# Side-chain edits in a nanobody against an SH3 domain-containing protein

The target was an SH3 domain-containing protein from Micrococcales, possibly a single domain of it.

Target sequence: MAIEQVPLREQAHSLGPAQYGTPVHQAAEPLPVSAWIHTRTGHHHVVGVAVAWTSKAARIRYTDDHGREGYAWVWANAVTRR

Starting nanobody, numbered sequentially along the chain: QVQLQESGGGLVQAGGSLRLSCAASGTTVSKNIMGWYRQAPGKQREWVAGILPSGITKYADFVKGRFTISRDNAKNTVFLQMNSLKPEDTAVYYCNRPRGIFEDKPAPWGKGTQVTVSS

In silico complex, binder last:
């Protein structure tokens, strides 16, 4: 069996559906934002876009330290518009 | 309407301390990212410190270890304790609430409070 190279599990902790709630609104255009994300190593400031939101949370697309896109649902009050 | 009133600045000798206050109305400091910023003459305003709704604090590299951001949620007030002040800390200091994801416009800046550090 070949060993696949997989990304390290340093992705942001993402809220689950019971936390971020409904209704979910998809962005017609990605909204430029900055956000604080939580990983195993702590809280990190990232630049990215909001692609969806609810009344209390937003789904953020950001670029990680390796140039890969990541997604996470975060609380809206940890997100600021750029 | 969001209003932010800074106070607590003054003239202080190098090595001294000051405690700045930011009284907020029209926004809840415990539910928003809040920040301190400063502007020296002829320079752009720069971020100094921030406090997240969770209570986590973050600092610019140049002030880490000397300044402490905090808040009093009952008074809806944010503080900046500044210790070991240096002449290069001389600036007008502002607090602000960065624009939240659901807000159409940024919060207005207050008048700020002058901090002057003499050698």
């Amino acid at each position: 069996m070949a060993i696949e190279q997989v990304p390290l599990r340093e992705q942001a902790h993402s809220l689950g559906p019971a936390q971020y709630g409904t209704p979910v609104h998809q962005a017609a255009e990605p909204l430029p934002v900055s956000a604080w994300i939580h990983t195993r190593t702590g809280h990190h400031h990232v630049v990215g876009v909001a692609v969806a939101w609810t009344s209390k949370a937003a789904r953020i697309r950001y670029t990680d330290d390796h140039g890969r896109e990541g997604y996470a649902w975060v609380w809206a009050n940890a997100v600021t518009r750029r | 309407q969001v209003q932010l009133q800074e106070s607590g600045g003054g003239l202080v000798q190098a090595g001294g301390s000051l405690r700045l206050s930011c009284a907020a109305s029209g926004t809840t400091v415990s539910k928003n990212i809040m920040g301190w910023y400063r502007q020296a003459p002829g320079k752009q305003r720069e971020w100094v410190a921030g406090i997240l709704p969770s209570g986590i604090t973050k600092y610019a590299d140049f002030v880490k270890g000397r300044f402490t951001i905090s808040r009093d949620n009952a008074k809806n007030t944010v503080f900046l304790q500044m210790n070991s002040l240096k002449p290069e800390d001389t600036a007008v200091y502002y607090c602000n609430r960065p624009r939240g994801i659901f807000e159409d416009k940024p919060a207005p800046w207050g008048k700020g409070t002058q901090v002057t550090v003499s050698s």

All structures and binding outcomes described here were predicted by computation, and none was measured in an experiment.

## Trial 1: Arg99Ser

With Arg99Ser, in the binder's CDR3, the design scored far below the starting nanobody, which remained the running best. Arg99 had lain against target Arg81, despite their like charges, and their backbones had shared a hydrogen bond. Ser99 bonded to the backbone of target Val79 instead, and the binder shifted. New contacts formed with target Trp36 and His45, while packing against His43, Asn77 and Thr80 was lost. Serine was probably too short to hold the loop in place beside Arg81.

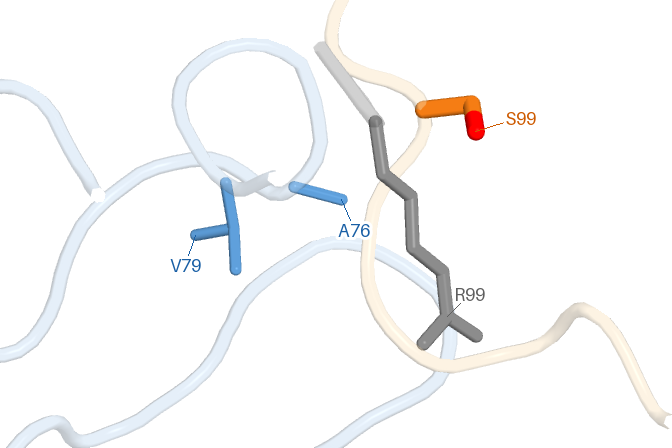
Arg99Ser near target Ala76 and Val79, with the old binder laid onto the new pose, the old side chain gray, the new one orange and target residues blue. Only one of the repeated predictions is pictured each time, with dashes for its possible hydrogen bonds; a bond that most other predictions lack is treated as absent in the text.

## Trial 2: Lys58Ala

The modelled interface improved with Lys58Ala in CDR2, and the edit was carried forward. Lys58 had touched target Trp36 and His43 and formed a hydrogen bond to the His43 backbone. Alanine kept only the Trp36 contact. Nearby, binder Trp47 reached target His45 and binder Ile56 reached Trp36, while binder Pro53 and Ile101 left target Asn77 and Leu31, respectively. A small side chain may have let its neighbours settle against the target's aromatic rings, outweighing the lost hydrogen bond.

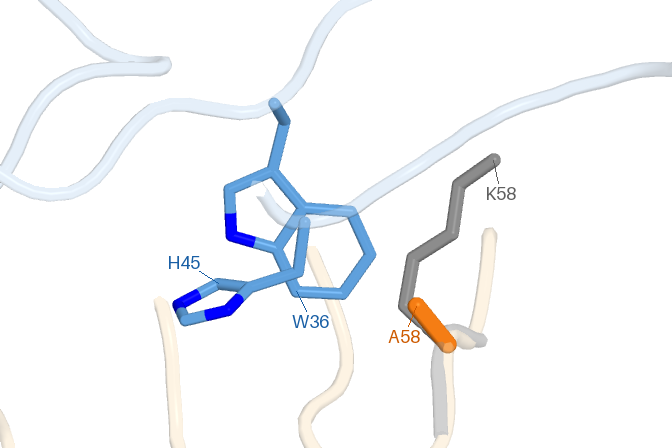
Lys58Ala beside target Trp36 and His45, with the old binder superimposed on the new pose.

## Trial 3: Ala58Phe

Ala58Phe, at the same binder position, scored far below the running best. Phenylalanine kept the contact with target Trp36 and recovered the one with His43, and binder Pro53 returned to target Asn77. However, binder Trp47 and Ile56 lost the contacts they had gained with alanine. Lysine and phenylalanine thus produced similar packing despite their different chemistry, which suggested that bulk here hindered the surrounding fit.

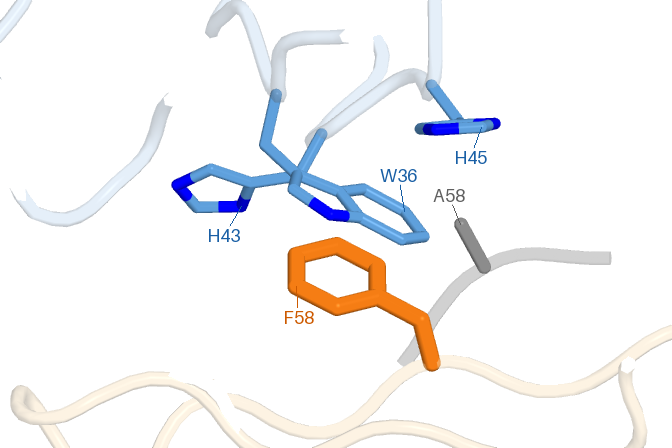
Ala58Phe with target Trp36, His43 and His45.

## Trial 4: Glu103Tyr

The modelled interface deteriorated sharply with Glu103Tyr in CDR3. In the running best, Glu103 only grazed target Arg81, whereas Tyr103 made a backbone hydrogen bond to it. Binder Arg99, though, lost its own backbone bond to Arg81 and no longer held its charge nearby. Packing also rearranged around target Trp36 and His43. The new bond was apparently a poor exchange for the backbone pairing at position 99, and removing a negative charge near an arginine may have added to the cost.

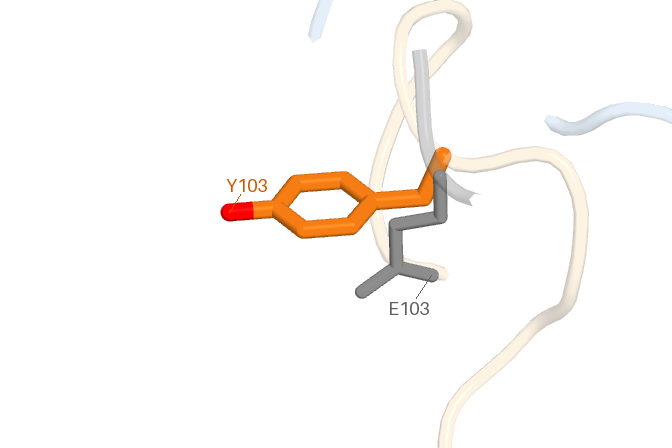
Glu103Tyr, with no target residue close enough to be drawn.

## Trial 5: Arg99Tyr

Arg99Tyr scored below the running best and was not kept. Tyrosine preserved both the backbone bond and the packing with target Arg81 while removing the like charge. Binder Ile101 gained target Leu31 but lost Ala76, and binder Ile56 came away from target Trp36. Relieving the charge repulsion was therefore not enough, perhaps because a rigid ring fitted beside Arg81 less easily than a flexible chain.

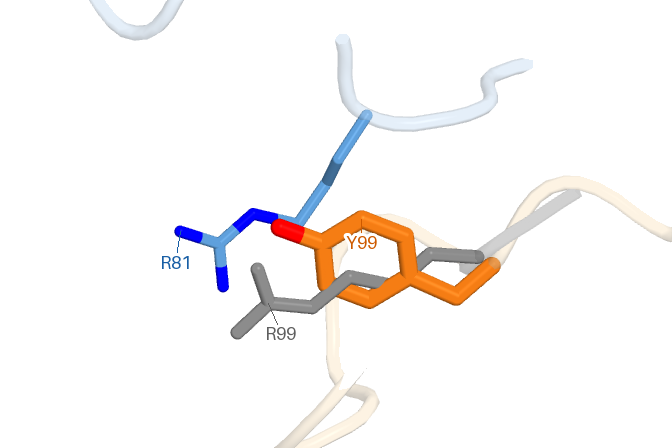
Arg99Tyr next to target Arg81.

## Trial 6: Arg99His

A smaller ring, introduced by Arg99His, also made the modelled interface deteriorate. Histidine stayed against target Arg81 with the backbone bond intact, and binder Ile101 added contacts with target Leu31 and Arg81. The contacts did not explain the decline, although the result was consistent with rings being ill suited to this position.

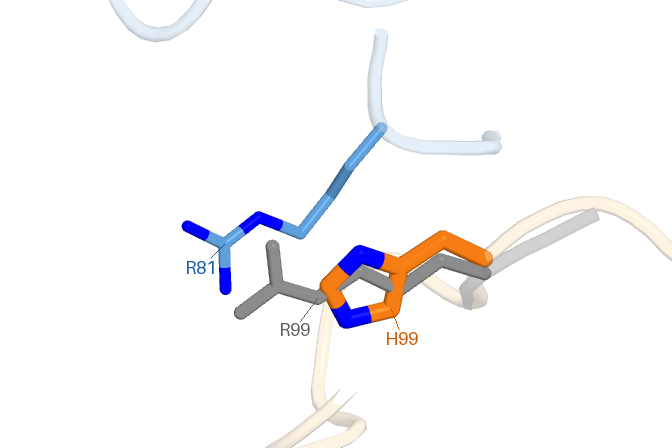
Arg99His alongside target Arg81.

## Trial 7: Phe102Asn

The CDR3 edit Phe102Asn scored far below the running best. Phe102 had covered target Trp53, Ser55 and Ala76, but asparagine made no lasting contact with the target. Neighbouring binder Ile101 also lost Ala76, and a new contact between binder Ile33 and target Asn77 did not compensate. A short polar amide presumably could not replace the broad nonpolar face that phenylalanine offered this patch.

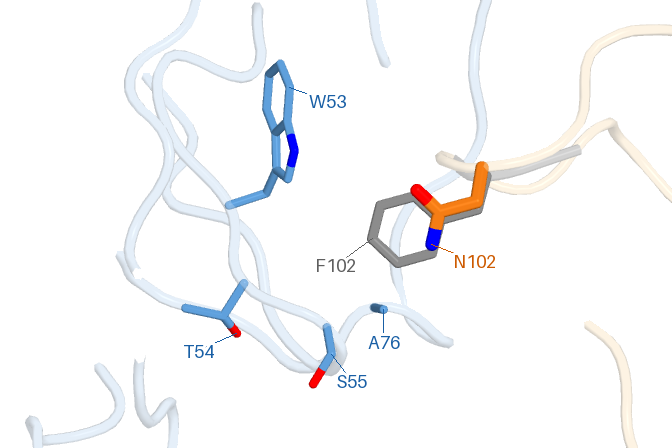
Phe102Asn with target Trp53, Thr54, Ser55 and Ala76.

## Trial 8: Gly50Leu

When Gly50Leu added a side chain in CDR2, the modelled interface deteriorated. Glycine had scarcely reached target Trp36, and leucine rested directly against it. Binder Pro53 regained target Asn77, but binder Trp47 lost target His45 and binder Ile56 lost Trp36. The same exchange had followed Ala58Phe, suggesting again that extra volume beside Trp36 displaced more useful packing.

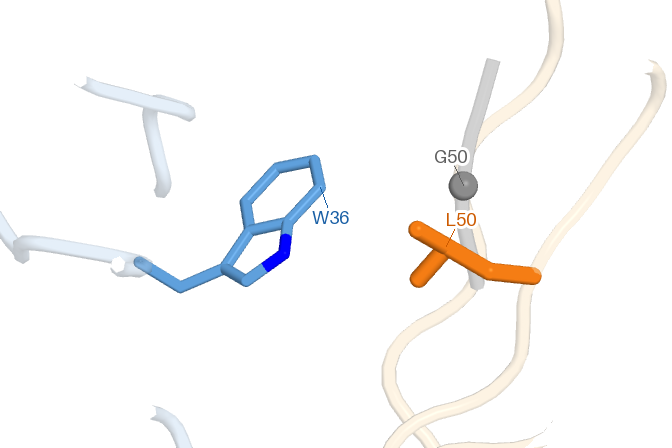
Gly50Leu beside target Trp36.

## Trial 9: Ile51Ser

Ile51Ser, also in CDR2, scored about level with the running best, and isoleucine was retained. Both residues made only marginal contact with target Trp36, and no contacts changed elsewhere. Since a considerable change in size and polarity had so little effect, this side chain probably contributed little to recognition.

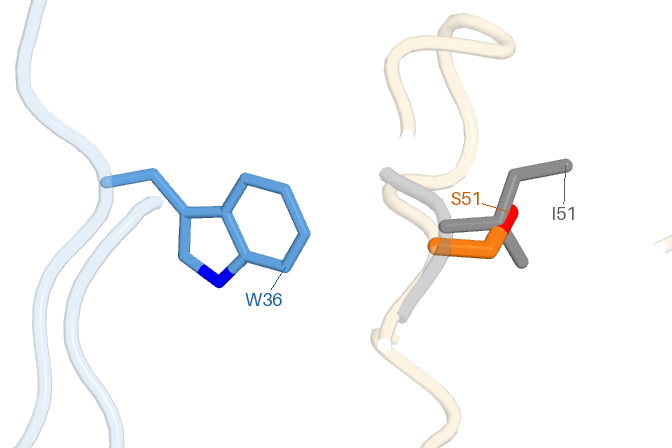
Ile51Ser and target Trp36.

## Trial 10: Leu52Tyr

At the next CDR2 position, Leu52Tyr scored far below the running best. Leu52 had rested against target Trp36. With tyrosine, the binder could not be placed reliably on the target, so no new contacts could be assigned. One plausible reading was that the longer, stiffer side chain did not fit the space that leucine occupied.

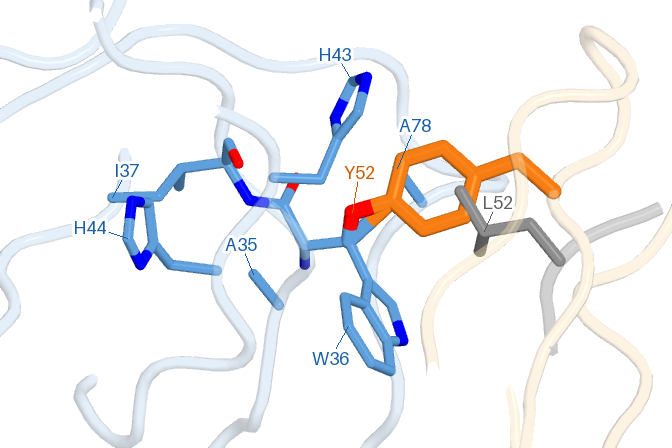
Leu52Tyr among target Ala35, Trp36, Ile37, His43, His44 and Ala78.

## Trial 11: Pro98Leu

Pro98Leu in CDR3 caused the modelled interface to deteriorate greatly. Leucine touched target Thr80, as proline had, so the differences lay elsewhere. Binder Ile33 gained target Trp36 and Asn77, and binder Leu52 gained target Ala78, while binder Ile56 lost Trp36 and binder Ile101 lost target Ala76. Proline restricts backbone rotation, and its value here may have lain in shaping CDR3 for the contacts made further along the loop.

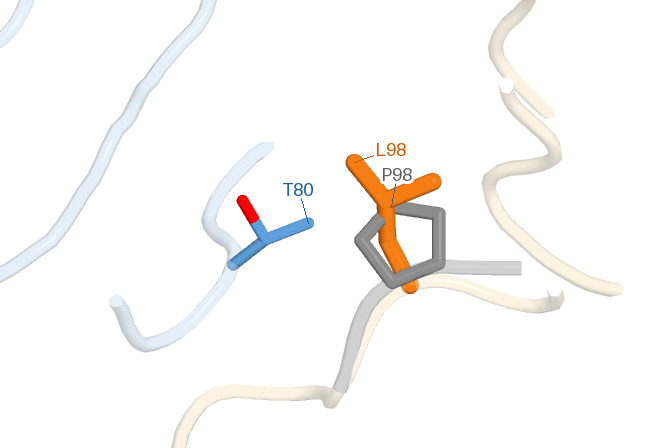
Pro98Leu next to target Thr80.

## Trial 12: Arg99Glu

The charge reversal Arg99Glu scored far below the running best. Arginine had provided packing and a backbone bond with target Arg81, and glutamate could in principle have added a salt bridge. Instead, the prediction gave no dependable arrangement of the complex, leaving no contacts to explain the result. Opposite charges alone were a poor guide to what this position favored.

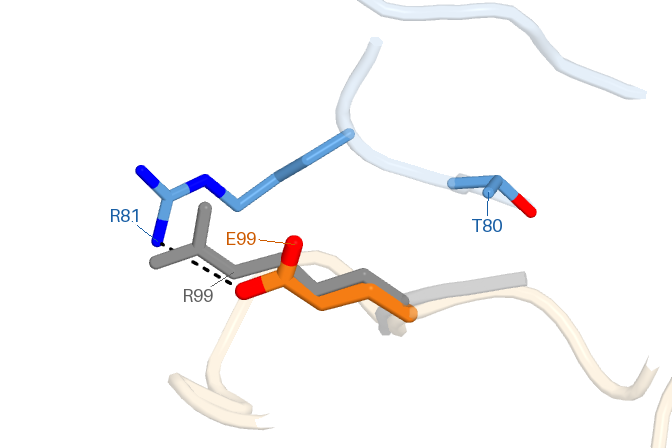
Arg99Glu with target Thr80 and Arg81.

## Trial 13: Arg99Gln

Arg99Gln scored above the running best and was carried forward alongside Lys58Ala. Glutamine retained the backbone bond and the packing with target Arg81, without bringing a positive charge close to it. Binder Ile101 regained target Leu31, while binder Ile56 lost target Trp36.

Loss of the positive charge could not be the whole explanation, since every replacement tried here had removed it. Serine was short, tyrosine and histidine carried rings, and glutamate had nearly the shape of glutamine but was charged. Together, the variants suggested a preference for a neutral, flexible side chain long enough to lie along Arg81.

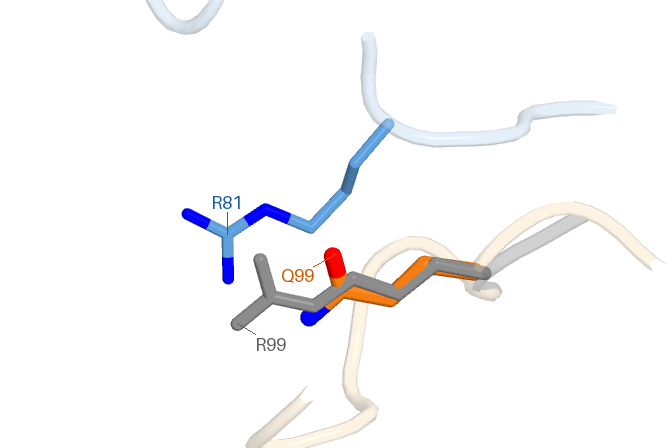
Arg99Gln beside target Arg81.

## Trial 14: Ile101Thr

With Ile101Thr in CDR3, the design scored far below the new running best. Ile101 had sat among target Leu31, Ala76 and Val79, all nonpolar, and the threonine variant yielded no trustworthy binding geometry. Threonine is branched like isoleucine, but it is smaller and bears a hydroxyl group. It probably filled this hydrophobic site poorly and was costly to remove from water.

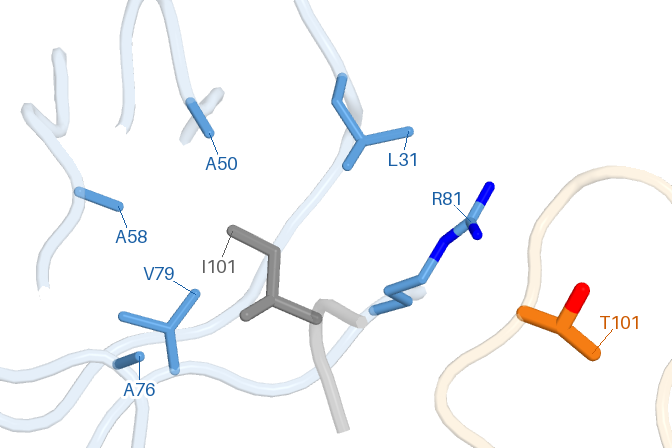
Ile101Thr, laid onto the earlier design's pose, with target Leu31, Ala50, Ala58, Ala76, Val79 and Arg81.

## Trial 15: Ile101Phe

The modelled interface improved with Ile101Phe, which joined the running best. Phenylalanine kept target Ala76 and Val79, gave up Leu31, and extended to the target's Val33, Ala50, Trp53 and Ala58. Its backbone also formed a hydrogen bond with that of Val79. Binder Phe102 lost its contact with Trp53 as Phe101 gained one. The order of threonine, isoleucine and phenylalanine suggested a hydrophobic pocket that rewarded fuller occupation, with the new backbone bond perhaps helping to secure the loop.

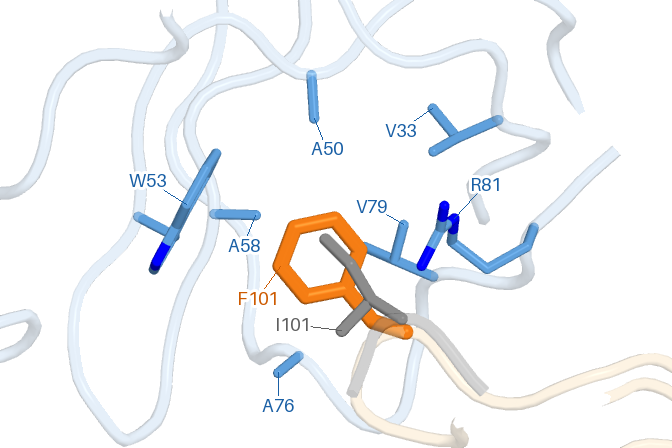
Ile101Phe among target Val33, Ala50, Trp53, Ala58, Ala76, Val79 and Arg81.

## Trial 16: Gly100Thr

Gly100Thr, between binder Gln99 and Phe101, scored below the running best, so glycine stayed. Both residues merely brushed target Val79 and Arg81, and the contacts offered no explanation. Glycine can adopt backbone angles that are difficult for threonine, a freedom that may have helped its neighbours pair with the target strand without strain.

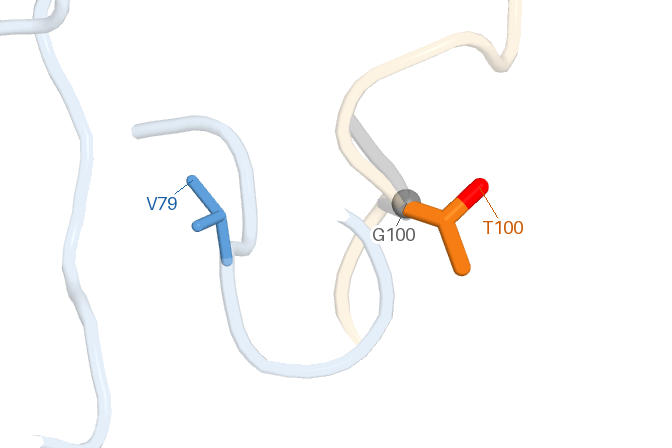
Gly100Thr near target Val79.

## The design with Lys58Ala + Arg99Gln + Ile101Phe

The best design overall carried Lys58Ala + Arg99Gln + Ile101Phe. It scored far above the starting nanobody, and its interface was predicted with confidence.

Final sequence: QVQLQESGGGLVQAGGSLRLSCAASGTTVSKNIMGWYRQAPGKQREWVAGILPSGITAYADFVKGRFTISRDNAKNTVFLQMNSLKPEDTAVYYCNRPQGFFEDKPAPWGKGTQVTVSS

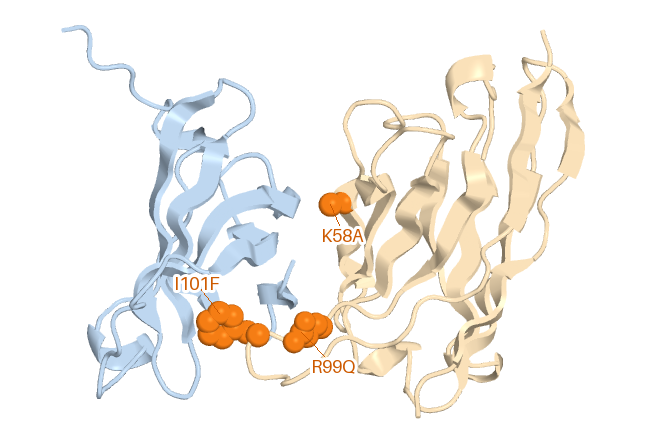
The whole final complex, with the target pale blue, the binder pale orange and the side chains changed by Lys58Ala + Arg99Gln + Ile101Phe as orange spheres.

## What the predictions favored for this target

The predictions favored a CDR3 that paired its backbone with the target strand from Val79 to Arg81 and filled the adjacent hydrophobic pocket. Binder position 101 did best with a large nonpolar ring, and position 99 with neutral, flexible glutamine. Binder Phe102 covered target Ser55 and Ala76, while binder Pro98 and the CDR1 residue Ile33 met target Thr80, with Ile33 also touching Ala78. Binder Pro98, Gly100 and Glu103 each fared better than the one replacement tried, possibly by supporting the loop's shape.

At the target's aromatic patch, modest side chains in CDR2 were preferred. Binder Leu52 and Ala58 lay against target Trp36, with binder Gly50 apparently leaving room. Binder Ile56 met target His43, and framework Trp47 met target His45. Binder Asp61 sat near the like charge of target Asp65, a pairing that no trial tested.

The predictions argued against added bulk at binder positions 50, 52 and 58, small polar residues at 101 and 102, and short, ring-bearing or charged side chains at 99. A larger side chain helped where the target appeared to have a pocket for it, whereas beside Trp36 an added contact tended to displace others.